Side-chain swaps in a nanobody against a dirigent protein

A phenylalanine on a loop of the target, a dirigent protein from Euphorbiaceae, lay where all three CDRs of the starting nanobody met. All structures and changes in binding described here came from computation, and none was measured.

Target sequence: MKGKVFFTWVMILCVVKLNVQGEYHTETVPAIPMKEKITKLSFFYHVNLGGKIPTAVQIAQPNVTRDERQFLPFGTLFAVNNALRVGTKPTSKLIGRAKGLTLAASQEDDKHLILVNYQDIGFITGKFNGSSFIVCSRDPIFEPEHELAVVGGRQKLRMVTGFVKVQTVFIDFASGYGVFKYDVTLFQRLRLASSTDINQYDIV

Starting nanobody: QVQLQESGGGLVQAGGSLRLSCAASGSVNSNYVTTWYRQAPGKQREWVATMLVDGSTLYASSVEGRFTLSRDNAKNTVYLQMNSLKPEDTAVYYCNLVQSIYLYWGQGTQVTVSS

In silico complex, binder last:
Amino acid sequence: MKGKVFFTWVMILCVVKLNVQGEYHTETVPAIPMKEKITKLSFFYHVNLGGKIPTAVQIAQPNVTRDERQFLPFGTLFAVNNALRVGTKPTSKLIGRAKGLTLAASQEDDKHLILVNYQDIGFITGKFNGSSFIVCSRDPIFEPEHELAVVGGRQKLRMVTGFVKVQTVFIDFASGYGVFKYDVTLFQRLRLASSTDINQYDIV
Amino acid sequence: QVQLQESGGGLVQAGGSLRLSCAASGSVNSNYVTTWYRQAPGKQREWVATMLVDGSTLYASSVEGRFTLSRDNAKNTVYLQMNSLKPEDTAVYYCNLVQSIYLYWGQGTQVTVSS
Repeated sequence: MKGKVFFTWVMILCVVKLNVQGEYHTETVPAIPMKEKITKLSFFYHVNLGGKIPTAVQIAQPNVTRDERQFLPFGTLFAVNNALRVGTKPTSKLIGRAKGLTLAASQEDDKHLILVNYQDIGFITGKFNGSSFIVCSRDPIFEPEHELAVVGGRQKLRMVTGFVKVQTVFIDFASGYGVFKYDVTLFQRLRLASSTDINQYDIV
Repeated sequence: QVQLQESGGGLVQAGGSLRLSCAASGSVNSNYVTTWYRQAPGKQREWVATMLVDGSTLYASSVEGRFTLSRDNAKNTVYLQMNSLKPEDTAVYYCNLVQSIYLYWGQGTQVTVSS
């Protein structure tokens, strides 16, 4: 009985000592069975480049001669904090933010403007409060209906993949204001091996 | 390059109709977005209507049901049919075109609706 307890303590200490002495800690375990859950959600995505409090601001632009008619020159970069709302009106309830970067990625020979989004889509209300999913995607903003790729998530949305179907509701290029309907489909793999792990993912 | 020419403005009685044209010339392809704006004296420019690349249309709430966009691809022209005109529709109407990374403006056409 004493030998088993002492052996357990020595093994724990040895592992800690080895990892501290100049190597990083690692642990590899066998994979466990998973099940897949589909989550669908919808909201309205609001962009505002203008006014006193814009939700997207330009932080870089190309250092080349520009035509003043270039709406979004190749290489223009925005920091974004765009609003997610329950409705199409700018006064509709705020439910989250899209935070990150938007890059203008079209040149003169492109048929229409292509943006590339690198955005964390996070919620401040509802069952996903404090959670987010990640969009890293081509965004063909001139197409009234298009798709964005979901490449990950955080917290309750950990390890999600999926897609967003985008529908243009309103777009005003001159003022830089737009509203888009986001219809999101998320696929999430959930662990089945432990009731604690299952409860963590199934509490949505 | 692209040049825009608005036409079809004029003086009309309340309840009347006008059709505005926005004709695009030059290096125009089939993948452009056309927007109508209007500006009344002493007021800010107001969004009126947009035709997207697939021909789908969006309207401001103030004009929905009264104004209709249409497009003639052979002529690279977008039309704004304005029905049931009201004195508050009085403004200079501007055509805007976005193609690729470029944005173009016309010079505007005056619409005056008398009561």

That phenylalanine was target F142, with numbering sequential along each chain rather than by an antibody scheme. Every swap was made in the nanobody, on the best design so far, called the parent.

1. L52→V shortened a CDR2 leucine that rested against target P144 and T168. The modelled interaction got weaker, and the nanobody could not be placed reliably. Valine probably lacked the reach to cover that patch.

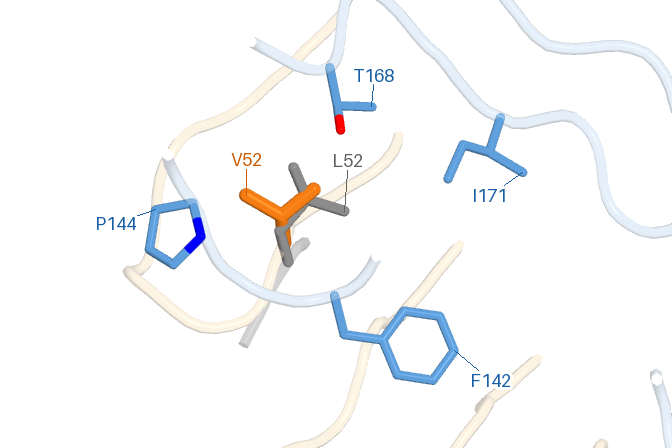
L52→V beside target P144 and T168, with the old side chain gray, the new one orange and target residues blue. The close-ups each come from a single predicted structure, whose polar contacts are dashed; only those that persist from model to model count as bonds in the text.

2. L103→F replaced a CDR3 leucine that lay on target F71 and shared a backbone hydrogen bond with target R69. The modelled interface deteriorated. No dependable binding geometry emerged, so a poor fit of the rigid ring was only a guess.

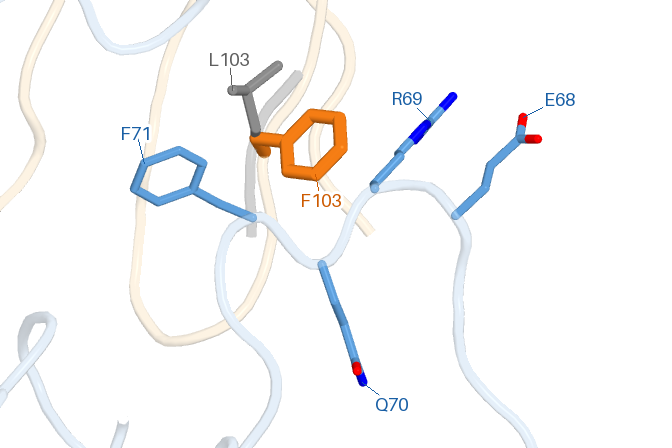
L103→F, laid onto the parent's pose, near target R69, Q70 and F71.

3. D54→L and V98→I were made together; the aspartate had touched target P144, and the valine target F142 and F173. Predicted binding hardly changed. The leucine found no stable partner, while the isoleucine added target F71, and framework packing against target D172 and A174 was lost. Gains and losses may have cancelled.

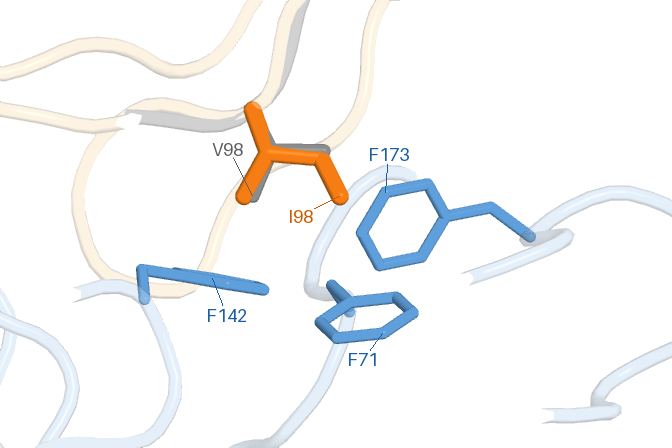
V98→I among target F71, F142 and F173.

4. I101→K was combined with L103→F. The isoleucine had contacted target Q70 and S106 and bonded to the backbone of target F71, the residue on which the leucine lay. The modelled interaction weakened, although the lysine hydrogen-bonded to the backbone of target Q107 and the phenylalanine reached target F173 and A174. Binder Y102 stopped packing against target E108. Since L103→F had been unfavorable alone, the lysine was not necessarily to blame.

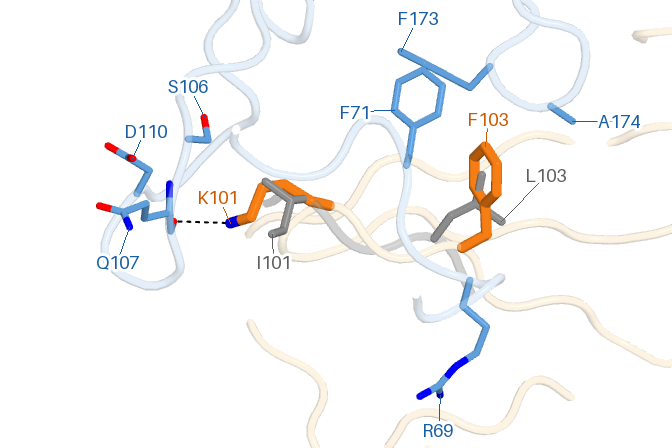
I101→K and L103→F with target F71, S106, Q107 and F173.

5. N31→T altered a CDR1 asparagine that only grazed target K111 and H112. The modelled interface stayed much as it was. Threonine made the same marginal contact, presumably being too short to do more.

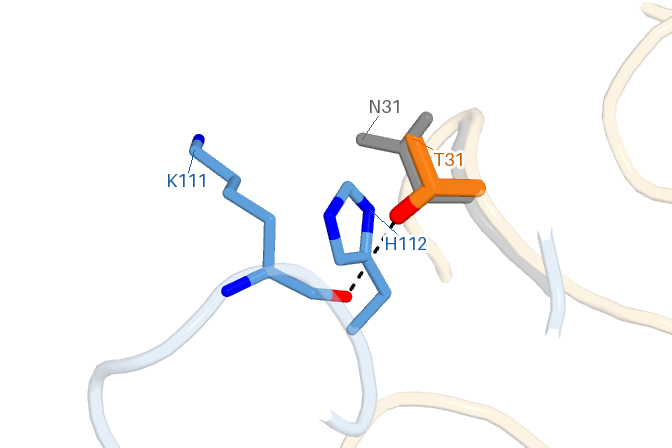
N31→T near target K111 and H112.

6. N31→Y changed that same asparagine, while I101→T replaced the isoleucine lying against target Q70 and S106. The modelled interaction became far stronger, and this design became the parent. The tyrosine spread across target K111, H112 and F142 and hydrogen-bonded to the histidine. The threonine kept the backbone bond to target F71, added a hydrogen bond to target Q70 and touched target L72. A long aromatic group bridging a gap and a small hydroxyl among polar neighbors both made sense, but their contributions could not be separated.

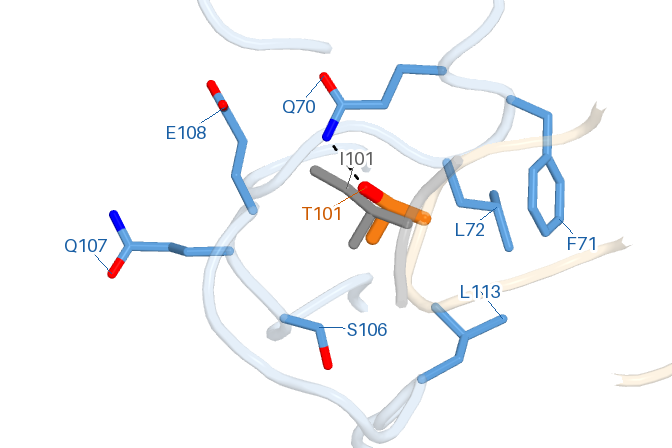
I101→T with target Q70, F71, L72 and S106.

7. V98→P replaced a valine that now sat against target F71, F142 and F173. The modelled interface deteriorated sharply. Proline missed target F71, binder Y31 and V33 both came off target F142, and the hydrogen bond to target H112 disappeared. With its constrained backbone and missing amide hydrogen, proline probably distorted the base of CDR3 and disturbed CDR1.

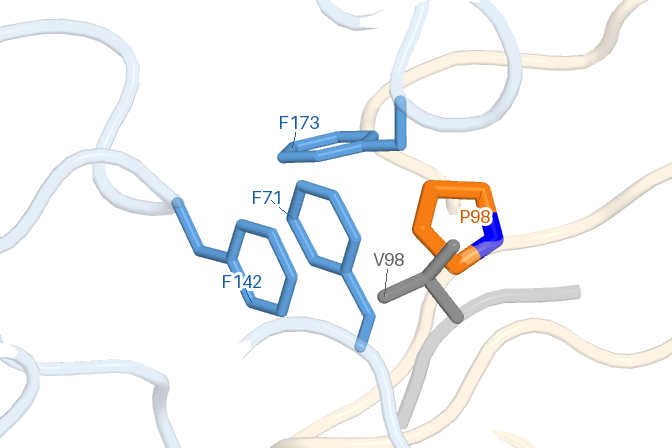
V98→P beside target F71, F142 and F173.

8. Y102→N removed a ring that covered target D67, R69, Q70 and E108 and hydrogen-bonded to the glutamate. The modelled interaction was about as strong as before, even though asparagine merely brushed the target. Binder T101 let go of target Q70 and gained a backbone bond to target L72, a rearrangement that may have compensated. The parent was kept.

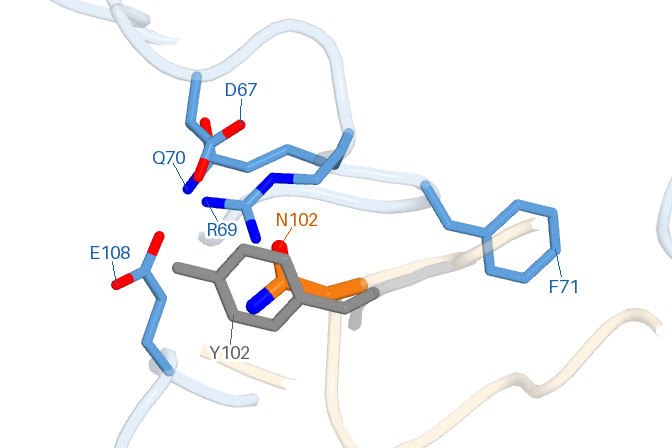
Y102→N with target D67, R69, Q70 and E108.

9. Q99→E and L103→Y changed a glutamine that skimmed target F142 and the leucine now lying on target F71 and F173. A much weaker modelled interaction resulted. The glutamate held no lasting contact, and the tyrosine lay along target R69, Q70 and F71, leaving target F173. Binder Y31 and V98 also lost contacts. The ring may have fitted poorly, as suspected for phenylalanine, though the new charge could also have contributed.

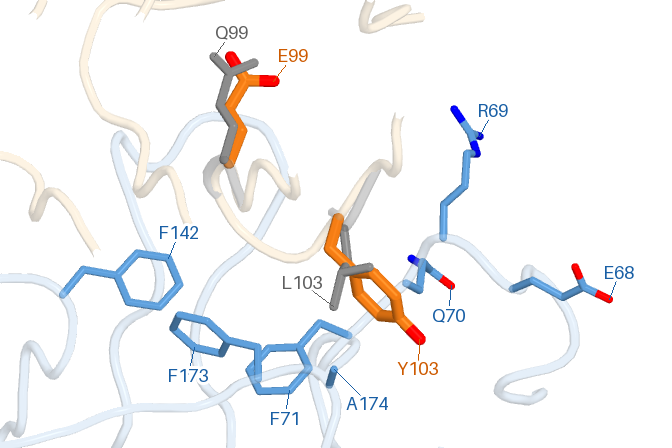
L103→Y and Q99→E with target R69, F71, F142 and F173.

10. L103→M exchanged the same leucine, on target F71 and F173, for an unbranched side chain. The modelled interface improved, and the swap was carried forward. Methionine kept those contacts and the backbone bond to target R69, and extended to target A174, while binder T101 lost its packing on target Q70. Phenylalanine had also reached that alanine, so flexibility probably mattered as well as reach.

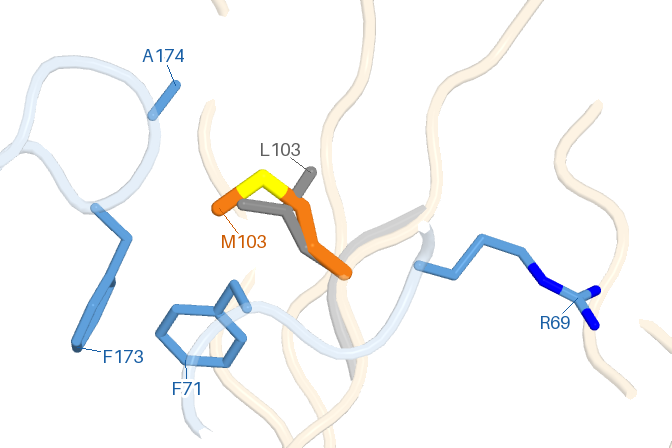
L103→M with target R69, F71, F173 and A174.

11. Y31→H came with V98→F. In this parent the tyrosine covered target K111, H112 and F142 and hydrogen-bonded to target E143, while the valine touched target F71, F142 and F173. The modelled interaction got far weaker. Histidine retained only target K111, whereas phenylalanine kept the valine's partners. That pointed toward the loss of the tyrosine, without excluding crowding by the new phenylalanine.

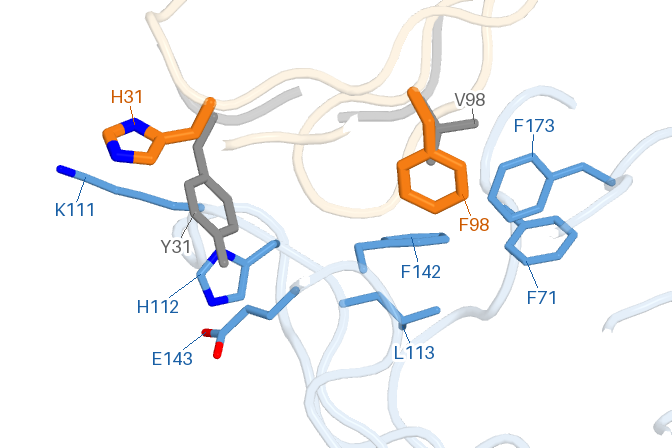
V98→F and Y31→H with target F71, K111, H112, F142 and F173.

12. L52→K and T101→G replaced the leucine on target P144 and T168 and the threonine bonded to target Q70 and F71. The modelled interface deteriorated badly, leaving no trustworthy pose. A charge on a largely nonpolar patch and a loosened CDR3 were both plausible causes.

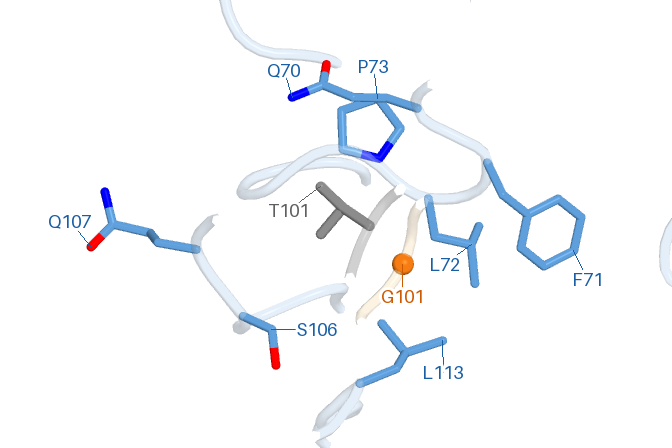
T101→G near target Q70, F71, L72 and S106.

13. V53→Q and Q99→M changed a valine against target F142 and E143 and the glutamine at the fringe of target F142. The modelled interaction lost strength. The new glutamine touched only target F142, the methionine stayed peripheral, and binder Q1 lost its hydrogen bond to target R69. A longer side chain may have suited binder position 53 less well, but neither swap was tested alone.

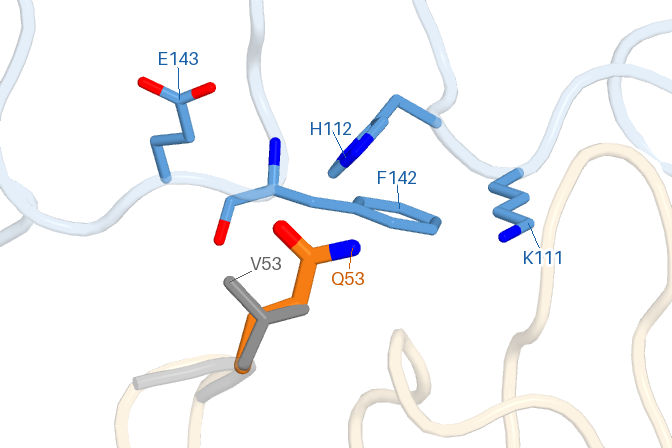
V53→Q beside target F142 and E143.

14. V98→A trimmed the valine among target F71, F142 and F173, and M103→L reverted the methionine that reached target A174. The modelled interface was essentially unchanged, and the parent stayed. Alanine lost target F71 and leucine lost target A174, so the contacts did not explain why undoing an earlier gain was tolerated here.

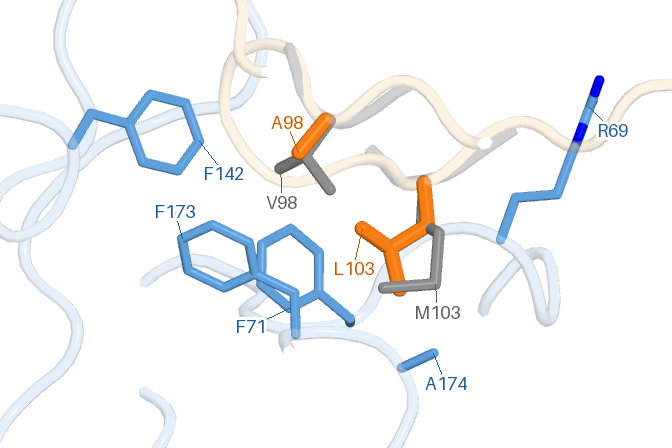
M103→L and V98→A with target F71, F142, F173 and A174.

15. V53→T put a hydroxyl where the valine met target F142 and E143. The modelled interaction held level. Threonine stayed on the phenylalanine and hydrogen-bonded to its backbone but left the glutamate, apparently an even trade between similarly shaped side chains.

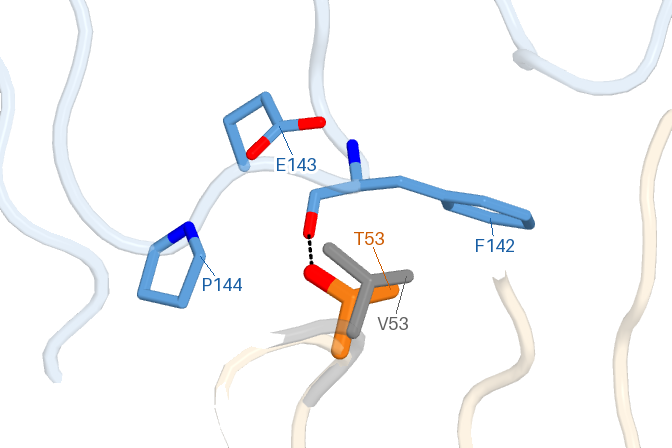
V53→T with target F142, E143 and P144.

16. S56→T added a methyl group to a CDR2 serine that scarcely reached target P144. It made no appreciable difference to the modelled interface. Threonine did settle against the proline, but probably buried too little surface to matter.

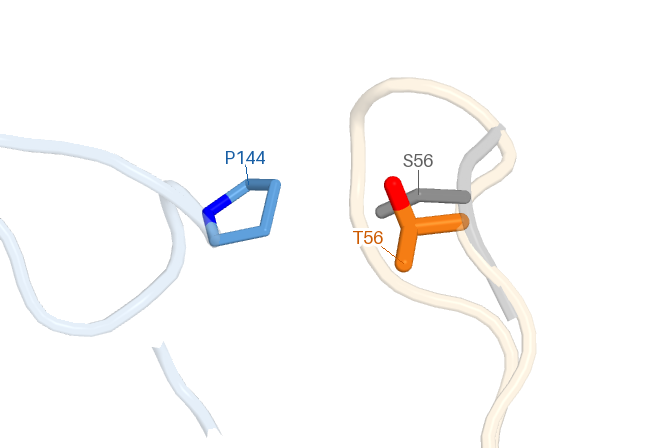
S56→T next to target P144.

17. V53→D introduced a charge at the valine touching target F142 and E143. This weakened the modelled interaction. Aspartate kept only the phenylalanine contact. Threonine had left the glutamate without penalty, so the likelier costs were repulsion between the acids and partial burial of a carboxylate.

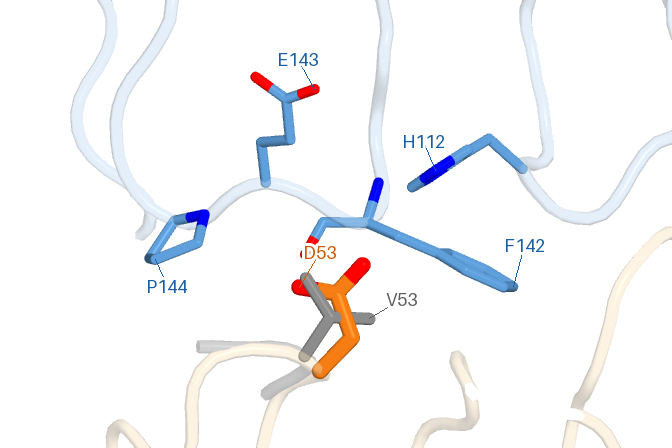
V53→D near target H112, F142 and E143.

18. V33→G and Y102→L replaced a CDR1 valine on target F142 and F173 and the tyrosine spanning target D67, R69, Q70 and E108. The modelled interface deteriorated greatly, and no reliable placement was found. Because binder position 102 had tolerated asparagine, the missing valine was the stronger suspect, though it was never removed alone.

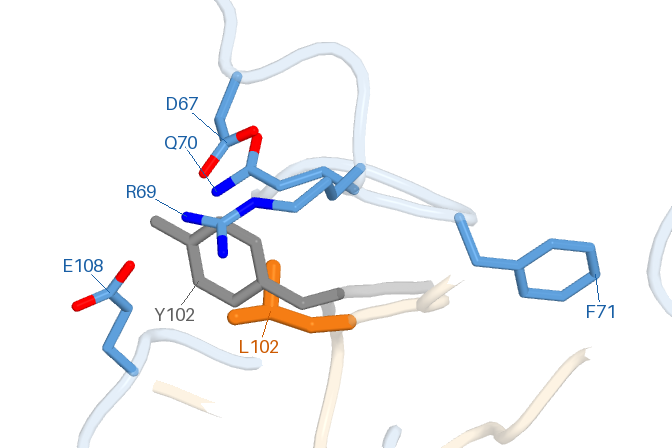
Y102→L with target D67, R69, Q70 and E108.

The best design overall was design 10, which carried N31→Y, I101→T and L103→M. Its interface was predicted with confidence, and its modelled interaction was far stronger than that of the starting nanobody.

Final nanobody: QVQLQESGGGLVQAGGSLRLSCAASGSVNSYYVTTWYRQAPGKQREWVATMLVDGSTLYASSVEGRFTLSRDNAKNTVYLQMNSLKPEDTAVYYCNLVQSTYMYWGQGTQVTVSS

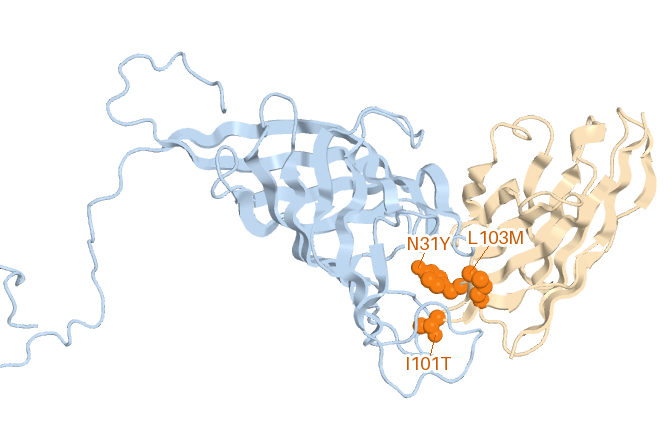
The final complex, with the target pale blue, the nanobody pale orange and the side chains from N31→Y, I101→T and L103→M as orange spheres.

The predictions favored nonpolar cover for target F71, F142 and F173, supplied by compact valines at binder positions 33 and 98 and a flexible methionine at 103. The largest gain came jointly from a tyrosine at binder position 31, reaching target K111, H112 and F142, and a threonine at 101, bonding to target Q70. In CDR2 they favored leucine at 52 and a small, uncharged, branched residue at 53. Backbone bonds from CDR3 to target R69 and F71, and the untested framework residues Y37, W47 and W105, rounded out the interface, while binder positions 54, 56 and 102 each tolerated a swap.

On the nanobody, the predictions argued against proline at 98, an aromatic ring at 103, an acid at 53 and shortening 52 to valine. Glycine at 33 or 101, lysine at 52, histidine at 31, phenylalanine at 98 and glutamate at 99 also deserved caution, although each was seen only alongside another swap.